Client: My target is cellulose synthase from Enterobacteriaceae, possibly just one domain: MNDQQLLQYYQHQQTQSGWFSLIHVMIESMVANVGEAQSRSFLVQMGDSLGERFPLALAHTVGELEAQINARLAAFNWGYIDIDASETAIRIAHTALPIPPEESKQMAWNHAFSAVLEGLYARWLREQGGKSHVSLWREASPSATVIHFRYQNNQ

The starting nanobody is: QVQLVESGGGLVQAGDSLRLSCAASGRTSSTSAMGWFRQALGKEREFVAVIQSNGLFSYYTDSVKGRFTISRDNAKNTVYLQMNSLKPEDTAVYYCARDRDSDYFLGPPRQGGAYWGQGTQVTVSS

Computed backbone of the complex, before any changes:
């Protein structure tokens, strides 16, 4: 079994195919009915609502925040993150994202799921004391299973 | 050795504003969080506010939310506490604190892990 075949096998084991398929259809229908810009706004709000439903305790260190987020993501089966805090920004590298097995759907899923994560992480960071005018956004997506986010003043 | 110098305290009337400053010097290559505590006569020192080194995060005790604003100027290595709508209950010695832990993120600083200034008196008359 080559590495690509092994990866595909584990992706199938980590996703509940019926629910995953339903979510994909819901996202596609949303985009078809209201367009990508409004769909993105709804997806960000859905992420914010998830953060409200699953709040974090106040973290005293970067390691505590990272551990709390990773505990929540593990419960969702959504992979894990690494946080890099610098003098100007916070970066979140999200790894092992759940993705659809169909390669043709992975880019659309990546954009939709990243919008949900933007809302979720923005909510969680705000509740940790993040200032209201600081933005969180998707910075890069090195692969179908990895998304990088940045939290910084966008002035 | 880290040195913290507070300034800006004084006597004001209820409803007035006051701005405290804390200049940090010495071994300041760390980007640790900085904040303010206060101690009223006969009471234990209590947390007031903290700001993370990159300025993106701040946290306040409930009694000062909406009235006090913490900020920092990294070029001057100085942290400010803008205190608006002062009440007699805000009367205390205000201490600047810097967390020793270089990976400290946010929340009330742990007292055993902080450098302290000498304090500045704020008195709010009714």
């Amino acid at each position: 079994m080559n590495d690509q075949q092994l990866l595909q096998y584990y992706q199938h084991q980590q996703t509940q195919s019926g629910w995953f398929s339903l979510i994909h259809v819901m996202i596609e229908s949303m985009v078809a009915n209201v367009g990508e810009a409004q769909s993105r706004s709804f997806l960000v709000q859905m992420g914010d609502s998830l953060g409200e439903r699953f709040p974090l305790a106040l973290a005293h260190t970067v390691g505590e925040l990272e551990a709390q987020i990773n505990a929540r993501l593990a419960a969702f089966n959504w992979g894990y993150i690494d946080i890099d805090a610098s003098e100007t920004a916070i970066r979140i590298a999200h790894t092992a994202l759940p993705i659809p097995p169909e390669e043709s759907k992975q880019m659309a899923w990546n954009h939709a799921f990243s919008a949900v994560l933007e809302g979720l992480y923005a909510r969680w960071l705000r509740e940790q004391g993040g200032k209201s005018h600081v933005s969180l956004w998707r910075e890069a997506s090195p692969s179908a299973t990895v998304i990088h986010f940045r939290y910084q003043n966008n002035q | 050795q880290v040195q913290l110098v507070e300034s800006g305290g004084g006597l004001v009337q209820a409803g007035d504003s006051l701005r405290l400053s804390c200049a940090a010097s010495g071994r300041t290559s760390s980007t640790s969080a900085m904040g303010w505590f206060r101690q009223a006569l006969g009471k234990e020192r209590e947390f007031v506010a903290v700001i993370q080194s990159n300025g993106l995060f701040s946290y306040y005790t409930d009694s000062v939310k909406g009235r006090f604003t913490i900020s920092r100027d990294n070029a001057k290595n100085t942290v400010y506490l803008q205190m608006n709508s002062l009440k007699p209950e805000d009367t205390a010695v205000y201490y600047c604190a810097r967390d020793r832990d270089s990976d400290y993120f946010l929340g009330p600083p742990r007292q055993g892990g902080a450098y302290w200034g000498q304090g500045t008196q704020v008195t709010v008359s009714s």

How does it sit?

Consultant: The structures, and each mutation's effect on binding, are inferred from computer predictions rather than measured. Numbering runs sequentially along each chain, with no antibody scheme.

In the binder's CDR2, L56 lies against target A89, V134, Y151 and N153, and F57 against target I90, L125, G129, G130 and Y151. The backbone of binder residues 55 to 58 hydrogen-bonds to target K131 and G129. Binder T31 and N54 meet target E87, and binder Y59 meets target L58.

In CDR3, F105 and L106 form backbone hydrogen bonds with target loop residue H60, and the F105 ring rests against target T61, V62 and L65. Binder R110 makes a salt bridge with target E64.

Client: What happens if the binder takes N to Y at position 54 and L to M at 106?

Consultant: That is expected to reduce affinity. N54 lies against target E87 and L106 bonds to target H60, but the variant has no reliable placement, so its contacts are unknown. Either mutation could be responsible.

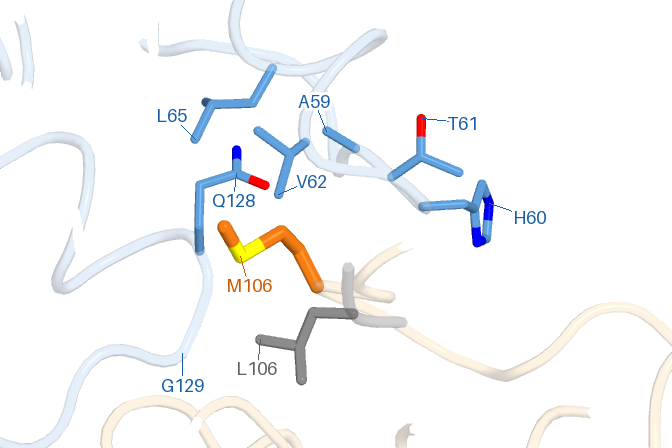
L to M at 106 near target H60, T61 and Q128, with the old side chain gray, the new one orange and target residues blue. The close-ups each come from a single predicted structure, whose polar contacts are dashed; some don't hold up in repeat predictions, and the text doesn't count them.

Client: And Y to S at position 104?

Consultant: Affinity is expected to rise, making this the best design so far. Tyrosine and serine both only graze target H60 and T61, so no new contact here explains it. Perhaps dropping a bulky, little-used ring lets CDR3 settle more easily.

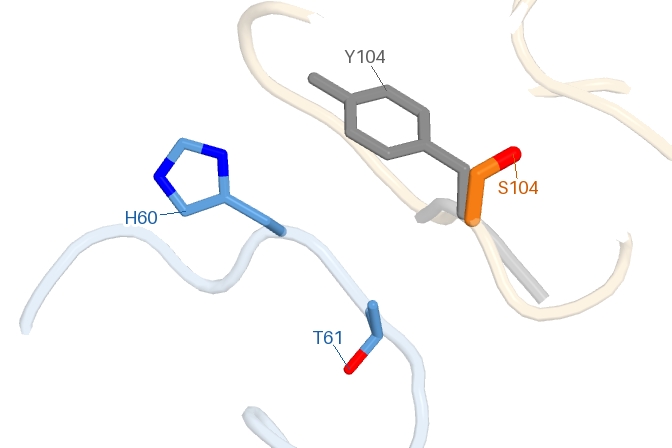
Y to S at 104, beside target H60 and T61.

Client: With that serine in place, what about S to Y at position 32?

Consultant: A large drop in affinity is expected. S32, in CDR1, has no lasting target contact, and the tyrosine variant cannot be placed with confidence. The cause may be indirect, such as crowding among the binder's own loops in this sequence.

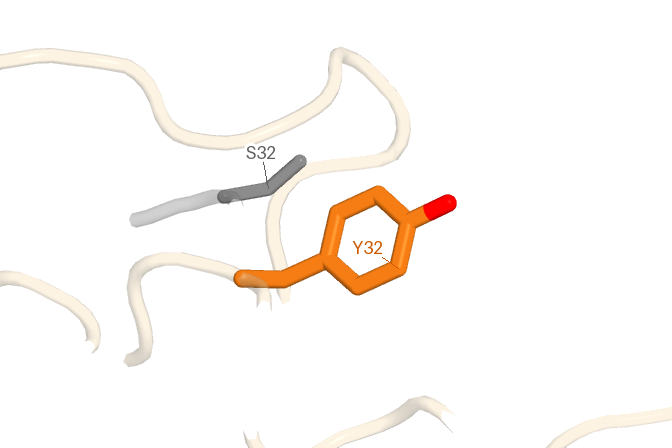
S to Y at 32, with no target residue close enough to show.

Client: Suppose we make S to T at position 104, F to N at 105 and R to S at 110.

Consultant: These are expected to reduce affinity sharply, and the binding arrangement becomes uncertain. In the best design so far, S104 and R110 only brush the target, whereas F105 covers target T61, V62 and L65. Polar asparagine seems a poor substitute on that largely greasy patch, though its effect is not isolated.

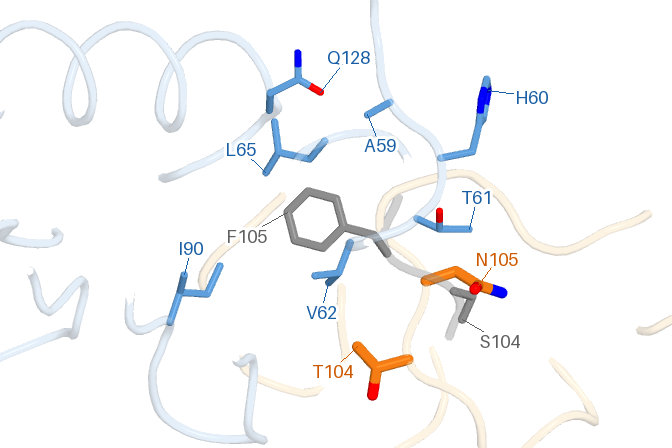
F to N at 105 and S to T at 104, near target H60, T61, V62 and L65.

Client: How about N to D at position 54, D to P at 103 and R to T at 110?

Consultant: Again, much lower affinity is expected, with no dependable model of the complex. N54 now hydrogen-bonds to the backbone of target S86, beside E87. Aspartate would lose that side-chain donor and put like charges together. Proline could also distort CDR3 where D103 skims target T61 to G63. Both are plausible causes.

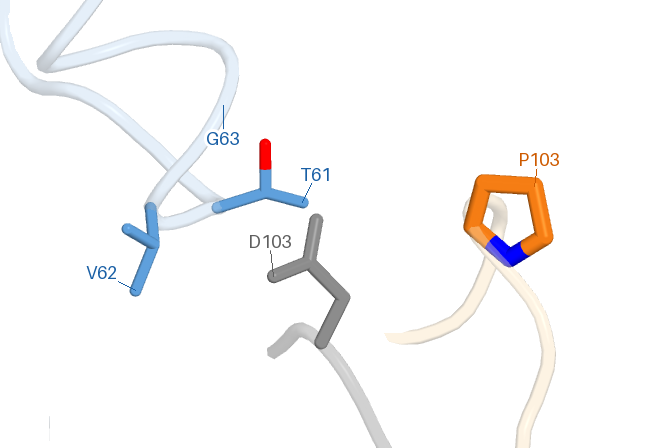
D to P at 103, laid onto the earlier design's pose, near target T61, V62 and G63.

Client: What does P to T at position 108 do alone?

Consultant: It is expected to reduce affinity. Both residues make only glancing contact with target H60, while a hydrogen bond from binder S30 to target E87 disappears. That distant loss suggests a shift in how this version sits.

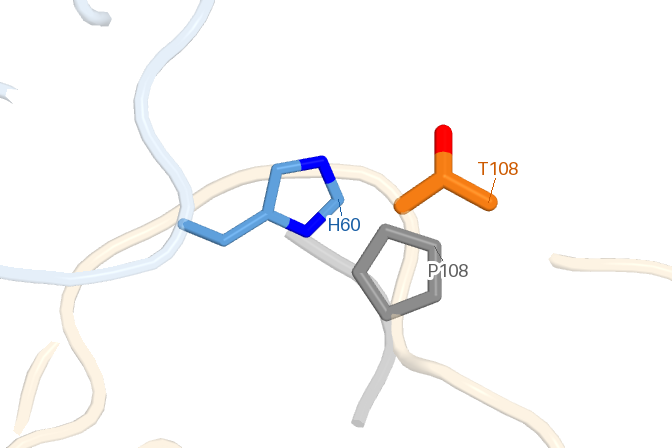
P to T at 108, beside target H60.

Client: And N to M at position 54?

Consultant: Expected affinity falls. Methionine still lies against target E87 but cannot make asparagine's hydrogen bond to the S86 backbone. Binder S30 also loses its bond to E87, and L106 replaces F105 against target L65. This spot seems to suit a small, neutral hydrogen-bond donor.

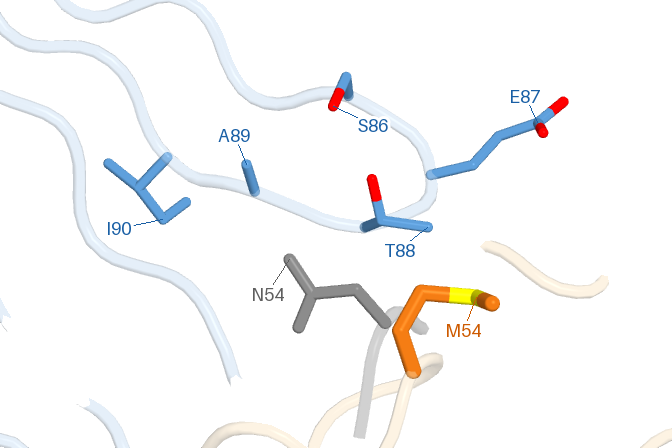
N to M at 54, near target S86, E87 and T88.

Client: What about G to I at position 55, S to G at 104 and F to I at 105?

Consultant: The combination is expected to reduce affinity greatly, and yields no trustworthy structure. G55 bonds through its backbone to target K131, and branched isoleucine may not tolerate the same turn geometry. Glycine at 104 could loosen CDR3 just as 105 loses its ring. The blame cannot be divided.

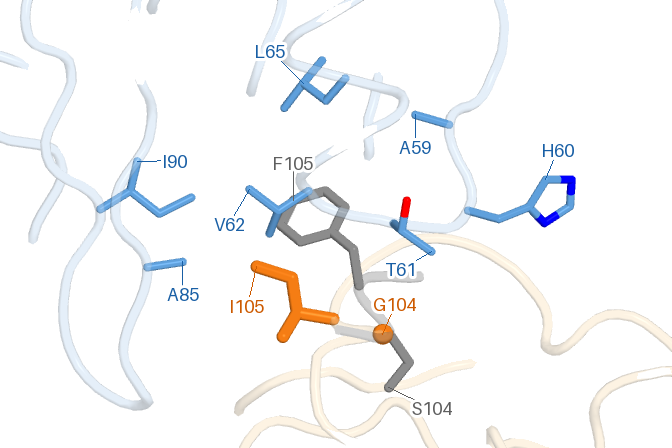
F to I at 105 and S to G at 104, near target H60, T61, V62 and L65.

Client: Take D to R at position 101 with P to A at 109.

Consultant: This pair is expected to enhance affinity and joins the best design so far. The longer arginine rests against target T61, which aspartate only grazed, and A109 comes within light reach of target H60. Binder F105 and L106 gain contact with target Q128, and G107 adds a backbone bond to H60. Extra reach, a freer backbone or both may seat CDR3 more closely.

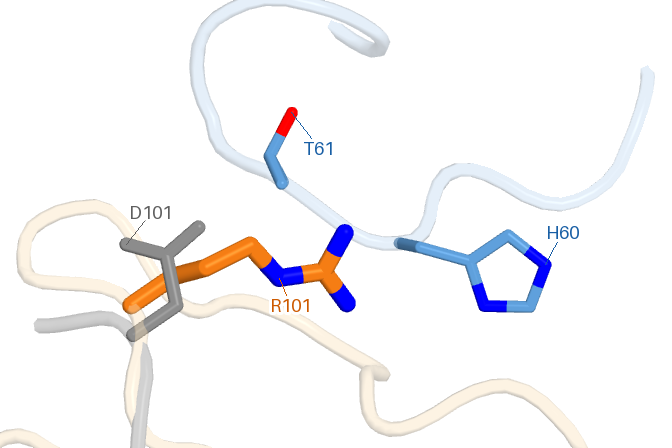
D to R at 101, beside target H60 and T61.

Client: From there, what of S to L at position 30, F to L at 57 and R to F at 101?

Consultant: Expect a steep loss of affinity, with no clear binding position. S30 only skims target E87, but R101 lies on target T61, and F57 fills a site lined by target I90, L125, Q128, G129, G130 and Y151. Leucine may cover that site less fully than a flat ring, although the other mutations could contribute.

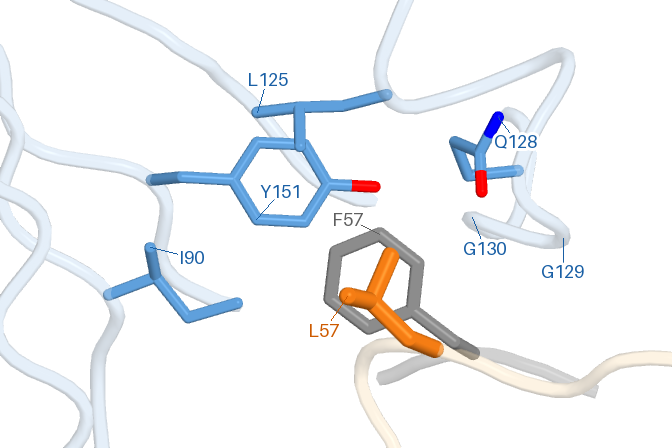
F to L at 57, among target I90, L125, Q128, G129, G130 and Y151.

Client: And P to T at position 108, R to E at 110 and Q to E at 111?

Consultant: Together they are expected to enhance affinity, and all three go into the best design so far. None of these positions holds a steady target contact before or after, so the contacts offer no explanation. Added negative charge or altered loop shape might matter. Threonine at 108 was unfavorable alone in an earlier design, so it cannot simply take the credit.

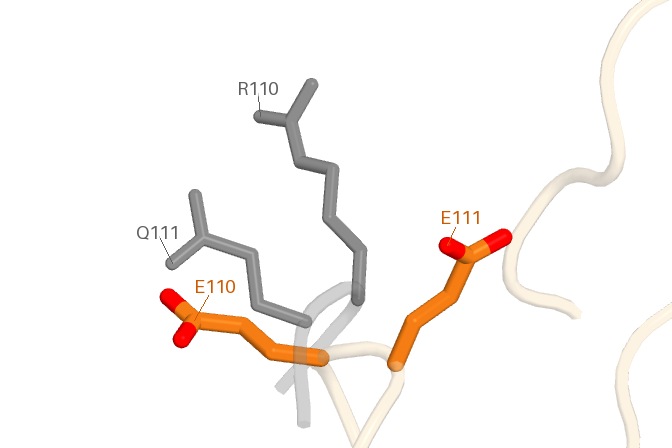
R to E at 110 and Q to E at 111, with no target residue close enough to show.

Client: What if we add S to N at position 104 and L to Y at 106?

Consultant: Affinity is expected to fall a long way, and the variant's placement is unresolved. S104 lightly meets target H60 to V62, while L106 fits against target L58 and Q128 and bonds to the H60 backbone. Larger side chains on both sides of F105 may crowd this close approach.

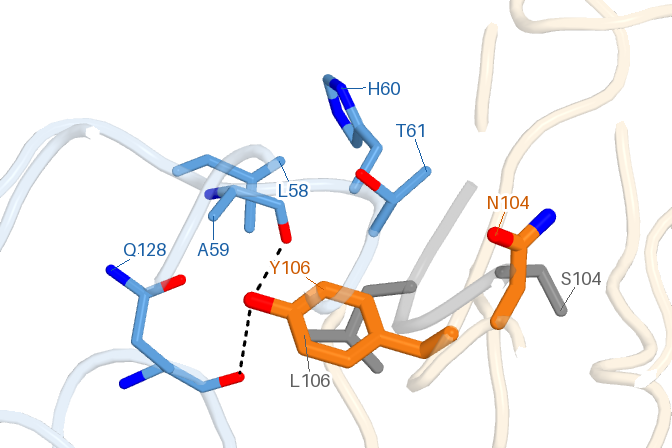
L to Y at 106 and S to N at 104, near target L58, H60, T61 and Q128.

Client: How do S to F at position 29, G to D at 112 and G to Y at 113 fare?

Consultant: They are expected to enhance affinity, giving a new best design so far. None of the old residues touches the target consistently, and of the new ones only D112 brushes H60. Elsewhere, binder R101 gains a hydrogen bond to the target H60 backbone, D103 one to the G63 backbone and T108 one to H60, while G107 loses its bond. Replacing two flexible glycines may steady CDR3, though F29 could also play a part.

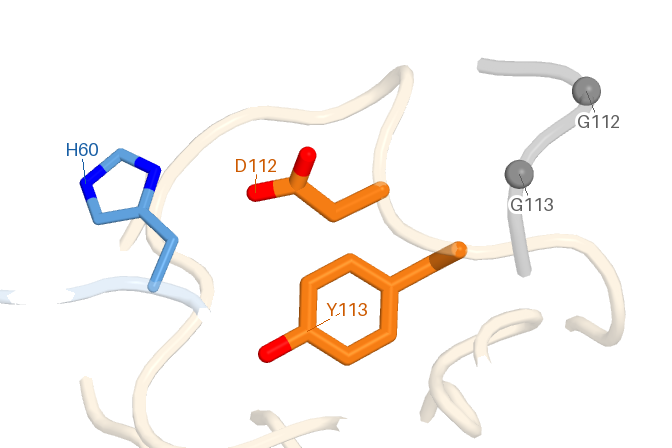
G to D at 112 and G to Y at 113 near target H60, with the old binder laid onto the new pose.

Client: On that design, what about S to Y at position 32, Q to S at 52 and S to A at 53?

Consultant: Expected affinity is essentially unchanged, so these are not kept. Positions 32 and 53 stay clear of the target, and 52 loses a faint contact with target I90. Binder S30 regains its bond to target E87, but R101 and D103 lose theirs to H60 and G63. Y32 is tolerated here, perhaps because the smaller residues or the intervening mutations make room.

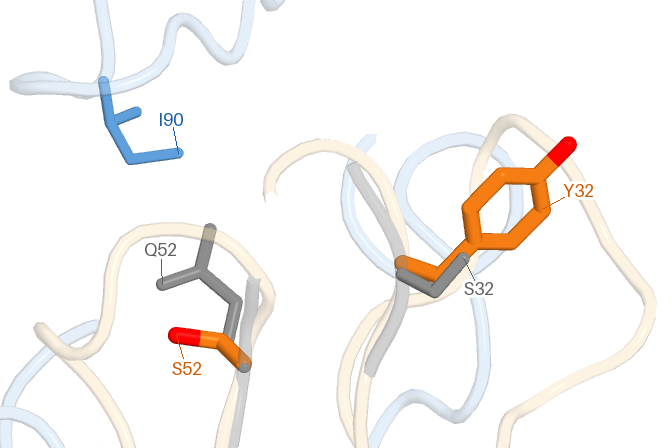
Q to S at 52 and S to Y at 32, with target I90 shown.

Client: And S to I at position 30, Y to F at 59 and F to I at 105?

Consultant: That is expected to reduce affinity considerably. Position 30 still skims target E87, and 59 still meets target L58. Isoleucine at 105 keeps the H60 backbone bond and the contacts with target T61, V62 and L65, but no longer reaches A59 or Q128. Binder R101 and T108 also lose their bonds to H60. The ring's breadth probably matters, though it is not tested alone.

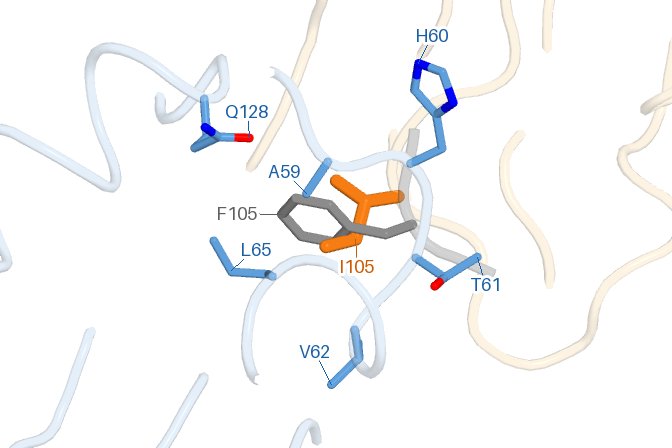
F to I at 105, among target A59, H60, T61, V62, L65 and Q128.

Client: What about N to D at position 54, F to V at 57 and L to F at 106?

Consultant: A major reduction in affinity is expected, and no convincing complex emerges. Aspartate would face target E87 in place of N54's bond to S86, valine would probably underfill the F57 site, and phenylalanine might crowd target L58 where L106 fits. Any of these could account for it.

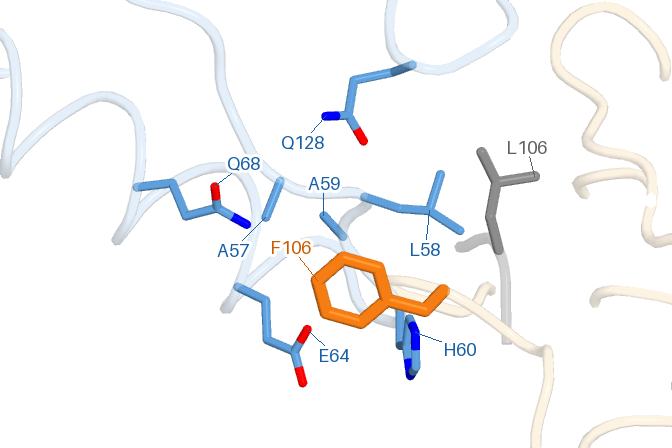
L to F at 106, laid onto the earlier design's pose, near target L58, H60 and Q128.

Client: Which design is best overall?

Consultant: The one carrying F29, R101, S104, T108, A109, E110, E111, D112 and Y113. It has a confidently modelled interface and is expected to bind far better than the start: QVQLVESGGGLVQAGDSLRLSCAASGRTFSTSAMGWFRQALGKEREFVAVIQSNGLFSYYTDSVKGRFTISRDNAKNTVYLQMNSLKPEDTAVYYCARDRRSDSFLGTAEEDYAYWGQGTQVTVSS

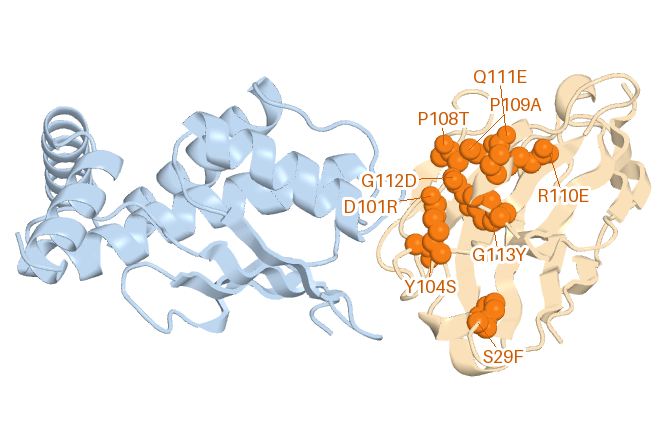
The final complex, with the target pale blue, the binder pale orange and side chains that differ from the start as orange spheres.

Client: So what does this target want from a binder?

Consultant: The predictions favor two aromatic anchors: binder F57 against target I90, L125 and Y151, and F105 across target A59, T61, V62, L65 and Q128. Around the first, they favor keeping N54's neutral amide beside target S86 and E87, glycine at 55, leucine at 56 and the backbone bonds to target G129 and K131. Around the second, they favor small serine at 104, leucine at 106 and hydrogen bonds from binder R101, D103, F105, L106 and T108 to target H60 through G63.

The gains come mostly from reworking CDR3 around these anchors, including acidic residues at 110 to 112 that make little direct contact. The predictions argue against shrinking either ring, putting bulky or acidic residues at 54, or placing an aromatic residue at 106, although most of that evidence comes from combined mutations.